Nanobody mutations at a loop and helix surface of a cysteine methyltransferase

The nanobody covered a patch of loops and short helical stretches on a cysteine methyltransferase from Gammaproteobacteria. This surface combined acidic side chains and accessible backbone groups with a few hydrophobic residues. All structures and binding outcomes described here were predicted, and none was tested by experiment.

Target sequence: MKHDDQLRIYSVLNAIPSGLVTSYGCVATLAQLPRGARQVGRLLSQLPAETTLPWHRVLRADGAIAFPQNSPSYRRQLQQLESEGVTVTQGRVDLSEFGWKG

Starting nanobody: QVQLVESGGALVQPGGSLRLSCAASGFPVSIASSRWYRQAPGKEREWVAGMQKRDGKTSYEDSVKGRFTISRDDARNTVYLQMNSLKPEDTAVYYCNVPRGDLYWGQGTQVTVSS

Residues were numbered sequentially along each chain, without an antibody numbering scheme. In the starting model, Ser33 in the binder's first complementarity-determining region (CDR1) hydrogen bonded to target Glu97, and binder Arg35 to the backbone of target Gly19 and Gly85. Framework residues Tyr37 and Trp47 met the target around Glu84. CDR2 lay against target Thr87 and Glu97, and CDR3 against target Leu20, Phe98 and Lys101. This design served as the initial running best.

The first variant changed binder Ser33 to Tyr, Arg35 to Gly and Asp102 to Arg, and predicted binding was far weaker. No reliable pose emerged. Glycine could not supply the arginine's hydrogen bonds to the target backbone, and tyrosine may have been too large for the space beside target Glu97.

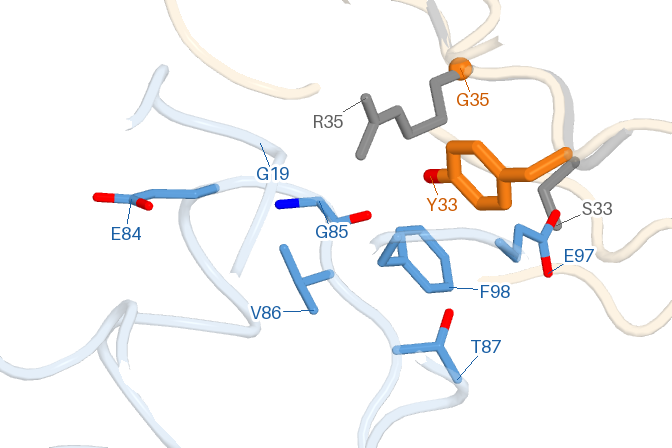
Ser33 to Tyr and Arg35 to Gly, laid onto the earlier pose near target Gly19, Gly85 and Glu97, with old side chains gray, new ones orange and target residues blue. Here and below, any dashes link polar atoms that lie close in one sampled model; the description keeps to bonds found in a majority of the models.

Changing Arg35 to His, Gly101 to Tyr and Asp102 to Met sharply reduced predicted binding. The nanobody could not be placed with confidence. Histidine probably lacked the reach to bridge target Gly19 and Gly85, while tyrosine may have disturbed the backbone hydrogen bond between Gly101 in CDR3 and target Lys101.

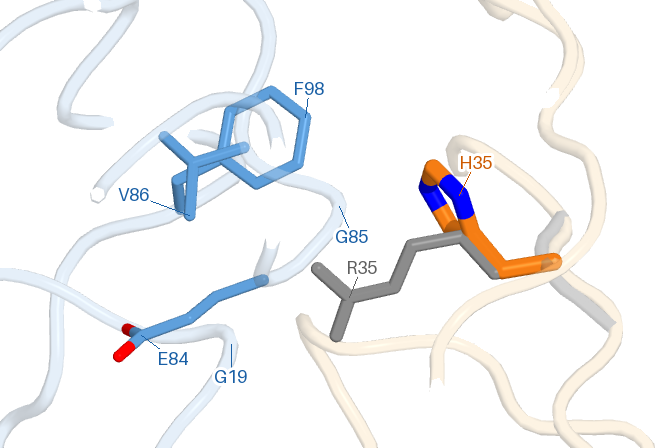
Arg35 to His, overlaid on the earlier pose near target Gly19, Gly85 and Phe98.

With Ser30 to Gly in CDR1 and Pro99 to Val in CDR3, computed binding went down steeply. Ser30 had made no consistent contact, whereas Pro99 had rested against target Phe98. Both mutations could have loosened their loops, although the resulting model was too uncertain to show this.

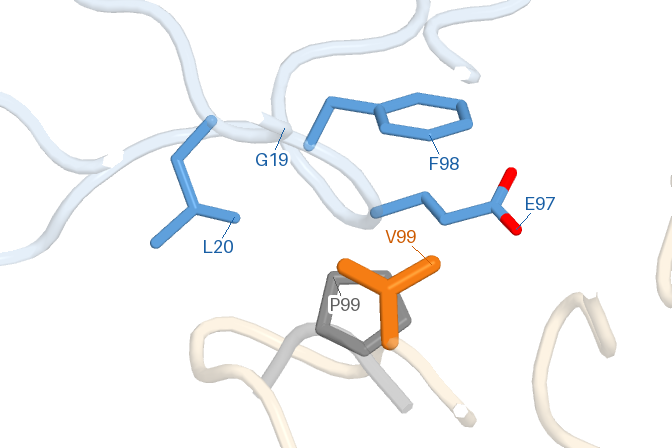
Pro99 to Val, with target Leu20, Glu97 and Phe98.

The variant carrying Ser33 to Lys and Gly101 to Glu underperformed in silico by a wide margin. Each new charge was opposite to that of the former target partner, Glu97 and Lys101 respectively, yet no dependable complex was predicted. The original contacts involved backbone hydrogen bonds, whose close approach may have left little room for long side chains.

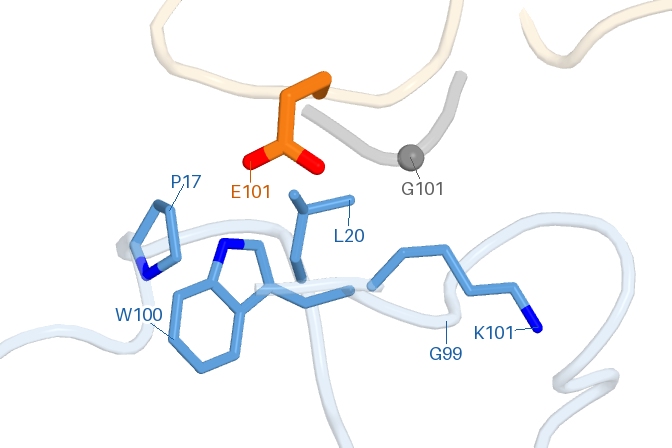
Gly101 to Glu, superimposed on the earlier pose beside target Trp100 and Lys101.

Ser33 to Ala together with Pro99 to Val gave much weaker predicted binding. Alanine removed the hydroxyl that had bonded to target Glu97, valine replaced the ring beside target Phe98, and the pose became uncertain. A second large loss involving Val99 suggested that the proline mattered, though it was not mutated alone.

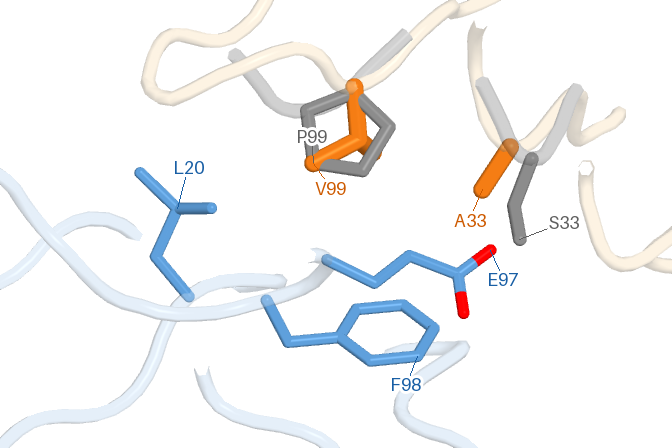
Ser33 to Ala and Pro99 to Val, near target Leu20, Glu97 and Phe98.

Next came Arg35 to Gln, Lys53 to His and Leu103 to Ile, which greatly reduced predicted binding. Lys53 had leaned on target Glu97 and Leu103 on target Leu20, but their replacements could not be located reliably. Glutamine can donate hydrogen bonds, yet it is shorter than arginine and uncharged, so it may have failed to link the two target loops.

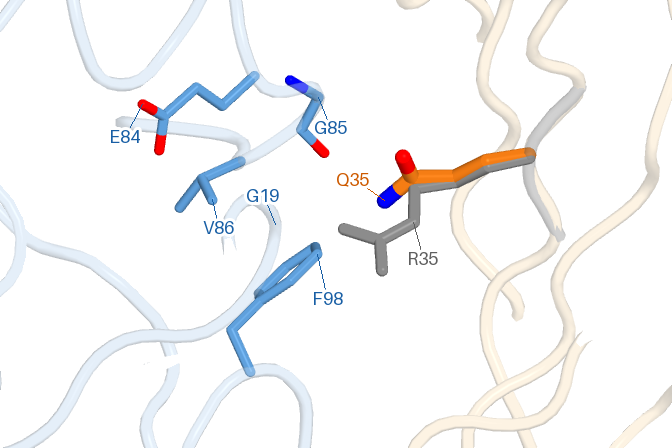
Arg35 to Gln, laid onto the earlier pose near target Gly19 and Gly85.

Two CDR2 mutations, Gln52 to Leu and Arg54 to Lys, left predicted binding essentially unchanged. Leucine kept the contact with target Thr87 and also reached target Glu97 and Phe98, while binder Lys53 and Lys54 gained backbone hydrogen bonds to that glutamate. However, binder Ser33 lost its own backbone bond to it, and binder Pro99 no longer pressed on the phenylalanine. These changes apparently offset one another, and the variant was not kept.

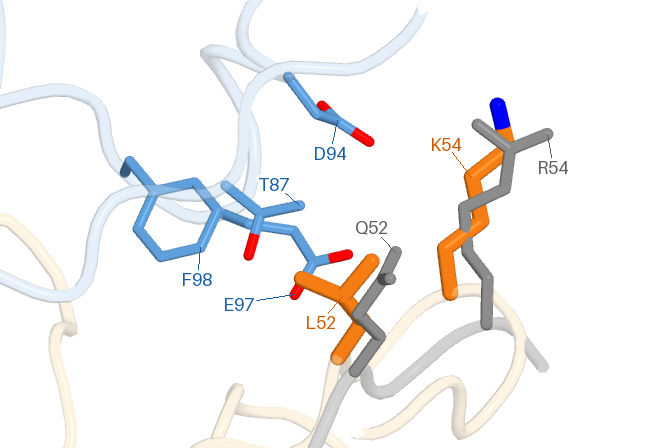
Gln52 to Leu and Arg54 to Lys, with target Thr87, Asp94, Glu97 and Phe98.

Computed binding went down with Ser33 to Thr and Leu103 to Phe. Threonine preserved the hydrogen bonds to target Glu97, and phenylalanine touched target Pro17 as well as Leu20. The backbone bond between binder Gly101 and target Lys101 disappeared, however, perhaps because the larger ring displaced CDR3. The starting design remained the running best.

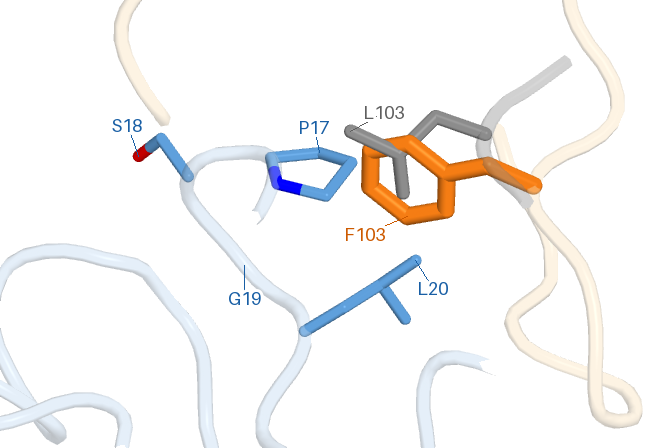
Leu103 to Phe, beside target Pro17 and Leu20.

Changing Ile31 to Thr, Gln52 to Leu and Lys53 to Gly made predicted binding far stronger. Leu52 lay against target Phe98 as well as Thr87, Gly53 exchanged the lysine's packing for a backbone hydrogen bond to target Glu97, and binder Ser33 gained contact with target Phe98. Position 31 had no steady contact before or after. Because Leu52 had brought no net gain alongside Lys54, its hydrophobic packing may have paid off only with a smaller neighbor at position 53. All three mutations entered the running best.

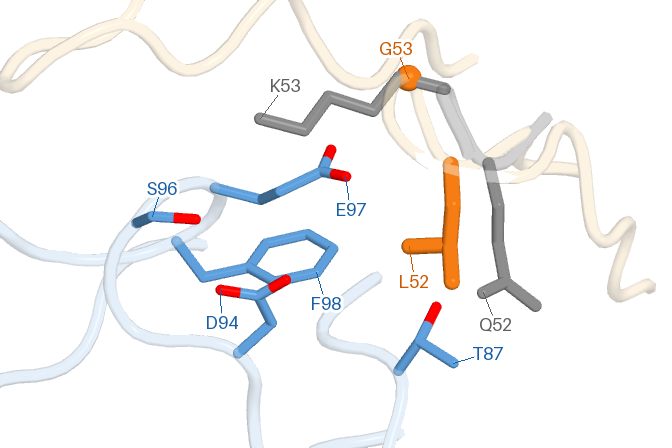
Gln52 to Leu and Lys53 to Gly, with target Thr87, Glu97 and Phe98.

Against this new running best, Leu52 to Asn with Asp102 to Val underperformed heavily in silico. The shorter, polar asparagine still touched target Thr87 but lost Phe98. Binder Arg35 also parted from target Gly19, and binder Gly53 lost its bond to target Glu97. Position 102 only grazed the target in either form, which made removal of the leucine the likelier cause.

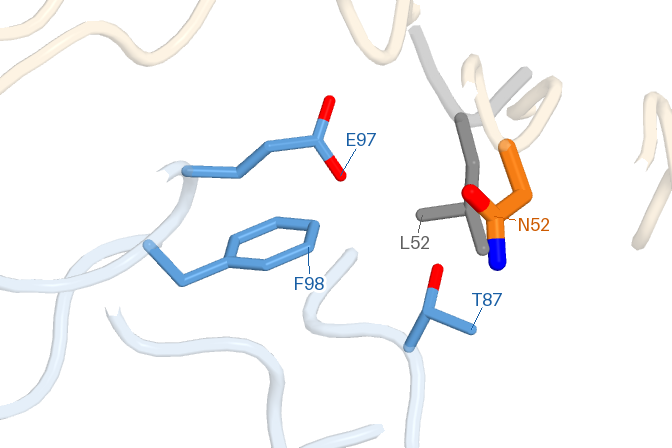
Leu52 to Asn, near target Thr87, Glu97 and Phe98.

Predicted binding was greatly reduced by Gly101 to Tyr and Asp102 to Val. No trustworthy pose remained. Glycine adopts backbone conformations that other residues disfavor, and CDR3 may have needed one of these to pair with the backbone of target Lys101. A contribution from valine could not be excluded.

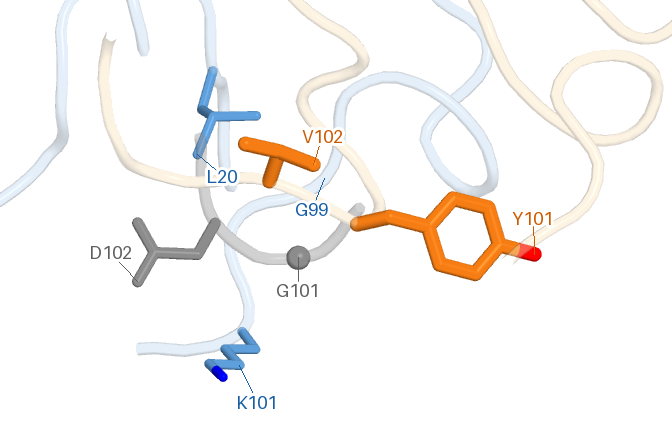
Gly101 to Tyr and Asp102 to Val, overlaid on the earlier pose near target Leu20 and Lys101.

Combining Arg35 to Leu, Leu52 to Pro and Arg54 to Lys sent computed binding far down. In the running best, Arg54 had formed a salt bridge with target Asp94 and hydrogen bonds to target Ser96 and Glu97. The variant's placement was uncertain, but lysine at least conserved the charge. More probable causes were the loss of polar groups at position 35 and the constraint that proline placed on CDR2.

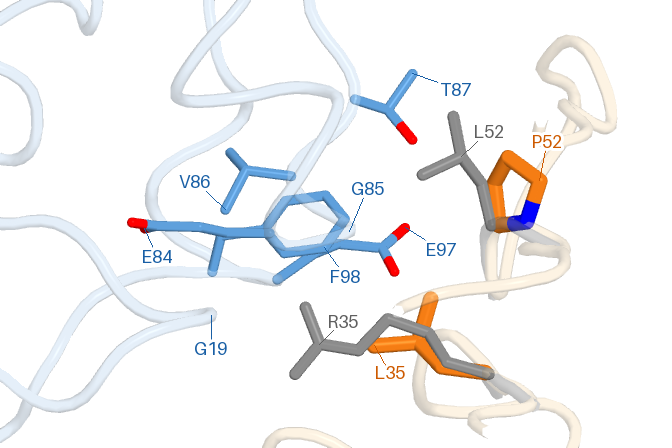
Arg35 to Leu and Leu52 to Pro, superimposed on the earlier pose near target Gly19, Gly85, Thr87 and Phe98.

The variant with Gly53 to Ser and Arg54 to Lys outperformed the running best in silico. Serine retained the backbone hydrogen bond to target Glu97 and added a side-chain bond to the same residue. Lysine kept the salt bridge with target Asp94 and the backbone bond to Glu97, but lost the bond to target Ser96. The small hydroxyl side chain plausibly explained the gain, although it was not tested separately. Both mutations were carried forward.

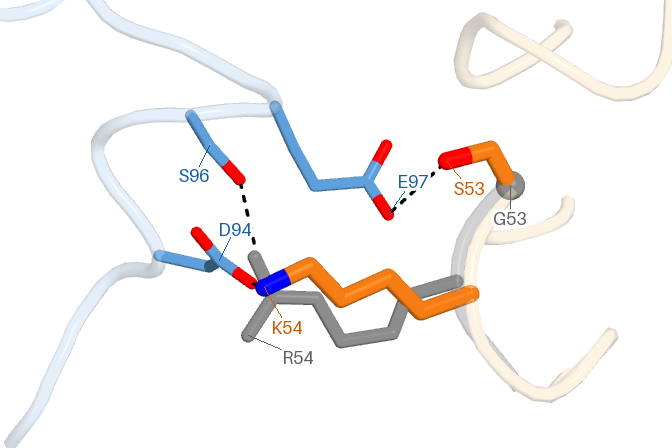
Gly53 to Ser and Arg54 to Lys, with target Asp94, Ser96 and Glu97.

Mutating Leu52 to Gly, Ser53 to Gly and Lys54 to Ser made predicted binding much weaker. CDR2 was thereby stripped of its hydrophobic contact with target Phe98, its hydroxyl for target Glu97 and its positive charge opposite target Asp94. These losses, perhaps with added flexibility, could account for the absence of a convincing pose.

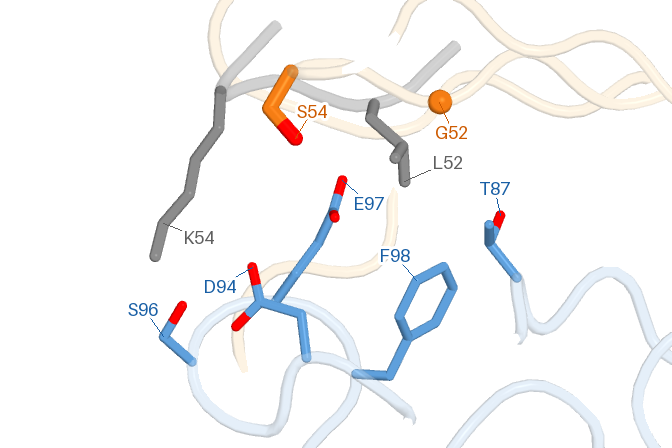
Leu52 to Gly and Lys54 to Ser, near target Thr87, Asp94 and Phe98.

Arg35 to Gly paired with Ser59 to Ala reduced predicted binding severely. The model no longer placed the nanobody reliably. Since Ser59 in CDR2 had merely brushed target Thr87, the result pointed to the arginine, which had bonded to target Gly19 and Gly85 and also lay against target Phe98.

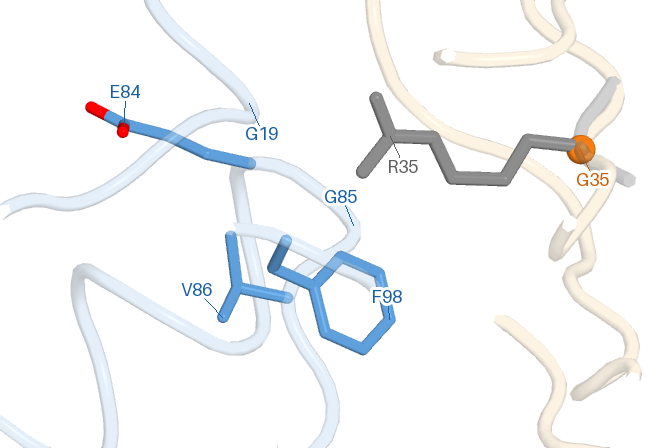
Arg35 to Gly, laid onto the earlier pose near target Gly19, Gly85 and Phe98.

With Ser33 to Ala and Asp102 to Thr, predicted binding improved. Alanine gave up the side-chain hydrogen bond to target Glu97 but kept the backbone bond and the contact with target Phe98, while threonine only skimmed target Leu20. The contacts did not explain the gain. Alanine's acceptance here did cast further suspicion on Val99 in their earlier pairing. Both Ala33 and Thr102 joined the running best.

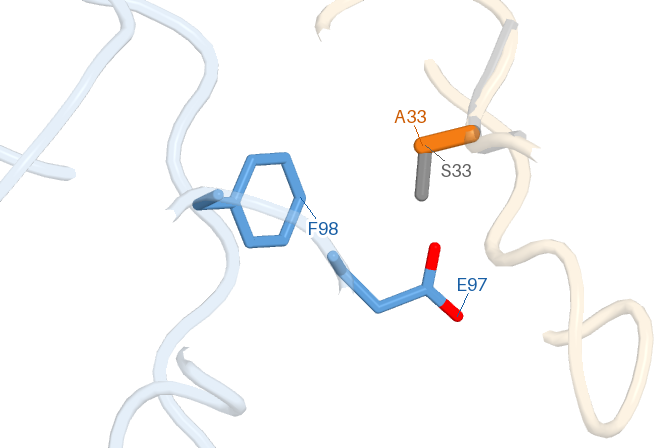
Ser33 to Ala, beside target Glu97 and Phe98.

Computed binding dropped sharply with Pro99 to Lys and Thr102 to Tyr. Lysine left target Phe98 for Ser96, Glu97 and Gly99, and tyrosine found no stable partner. The nanobody shifted, so that its Arg35 bonded to the backbone of target Glu97 and no longer to Gly19, and its Ala33 lost target Glu97 and Phe98. New contacts from binder Tyr37 to target Pro17 and Ser18 evidently did not compensate.

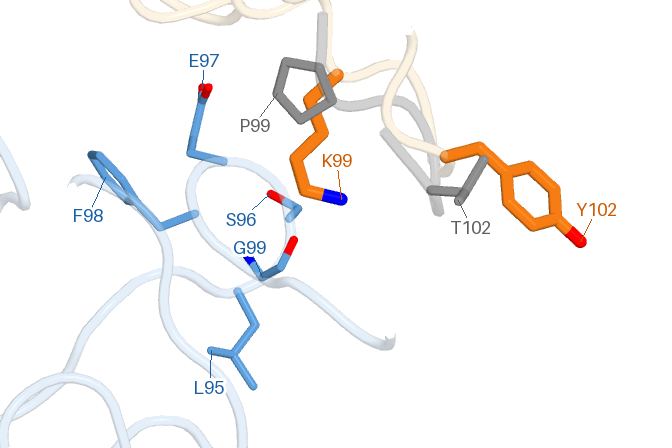
Pro99 to Lys and Thr102 to Tyr, with the old binder laid onto the new pose near target Ser96, Glu97, Phe98 and Gly99.

A variant combining Ser53 to Arg, Pro99 to Asn and Gly101 to Ala greatly underperformed in silico. Arg53 kept only the backbone bond to target Glu97, Asn99 traded target Phe98 for the backbone of Gly99, and Ala101 lost target Lys101. The pose moved again, with the same losses at binder Ala33 and Arg35, despite new contacts such as binder Leu103 against target Trp100. Both shifted variants lacked Pro99, suggesting that it helped hold the interface in register.

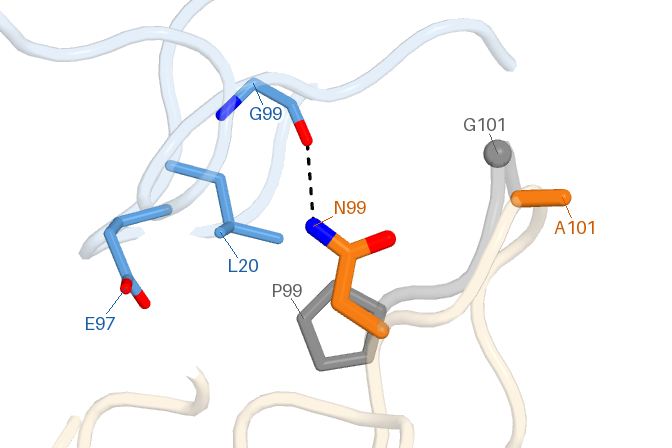
Pro99 to Asn and Gly101 to Ala, with the old binder laid onto the new pose near target Leu20, Glu97 and Gly99.

The best design overall differed from the start by Ile31 to Thr, Ser33 to Ala, Gln52 to Leu, Lys53 to Ser, Arg54 to Lys and Asp102 to Thr. Its predicted binding was far stronger than that of the starting nanobody, and its interface was modelled with confidence.

Final nanobody: QVQLVESGGALVQPGGSLRLSCAASGFPVSTAASRWYRQAPGKEREWVAGMLSKDGKTSYEDSVKGRFTISRDDARNTVYLQMNSLKPEDTAVYYCNVPRGTLYWGQGTQVTVSS

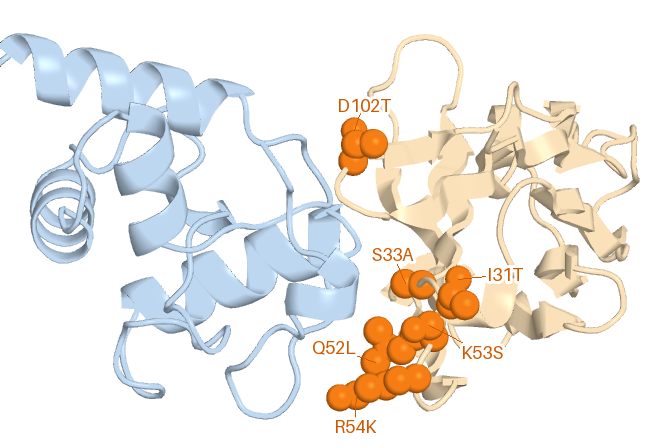
The final complex, with the target pale blue, the binder pale orange and side chains that differ from the start shown as orange spheres.

The predictions favored a binder that hydrogen bonded to the target's exposed backbone and gathered closely around target Glu97 and Phe98. Binder Arg35, Pro99 and Gly101 appeared to anchor this arrangement, supplying a long hydrogen bond donor, a rigid ring and an unhindered backbone. Every variant replacing one of them fared far worse, though always in company with other mutations. Binder Tyr37 and Trp47, which were never varied, held target Glu84, and binder Leu103 covered target Pro17 and Leu20.

In CDR2, the models preferred hydrophobic leucine at position 52, small hydroxyl-bearing serine at 53 and a positive charge at 54 facing target Asp94. Binder position 33 suited a small residue that preserved the backbone bond to target Glu97. The predictions argued against bulky side chains at binder positions 33 and 101, a shortened side chain at 35 or 52, and extra CDR3 contacts gained at the expense of existing backbone hydrogen bonds.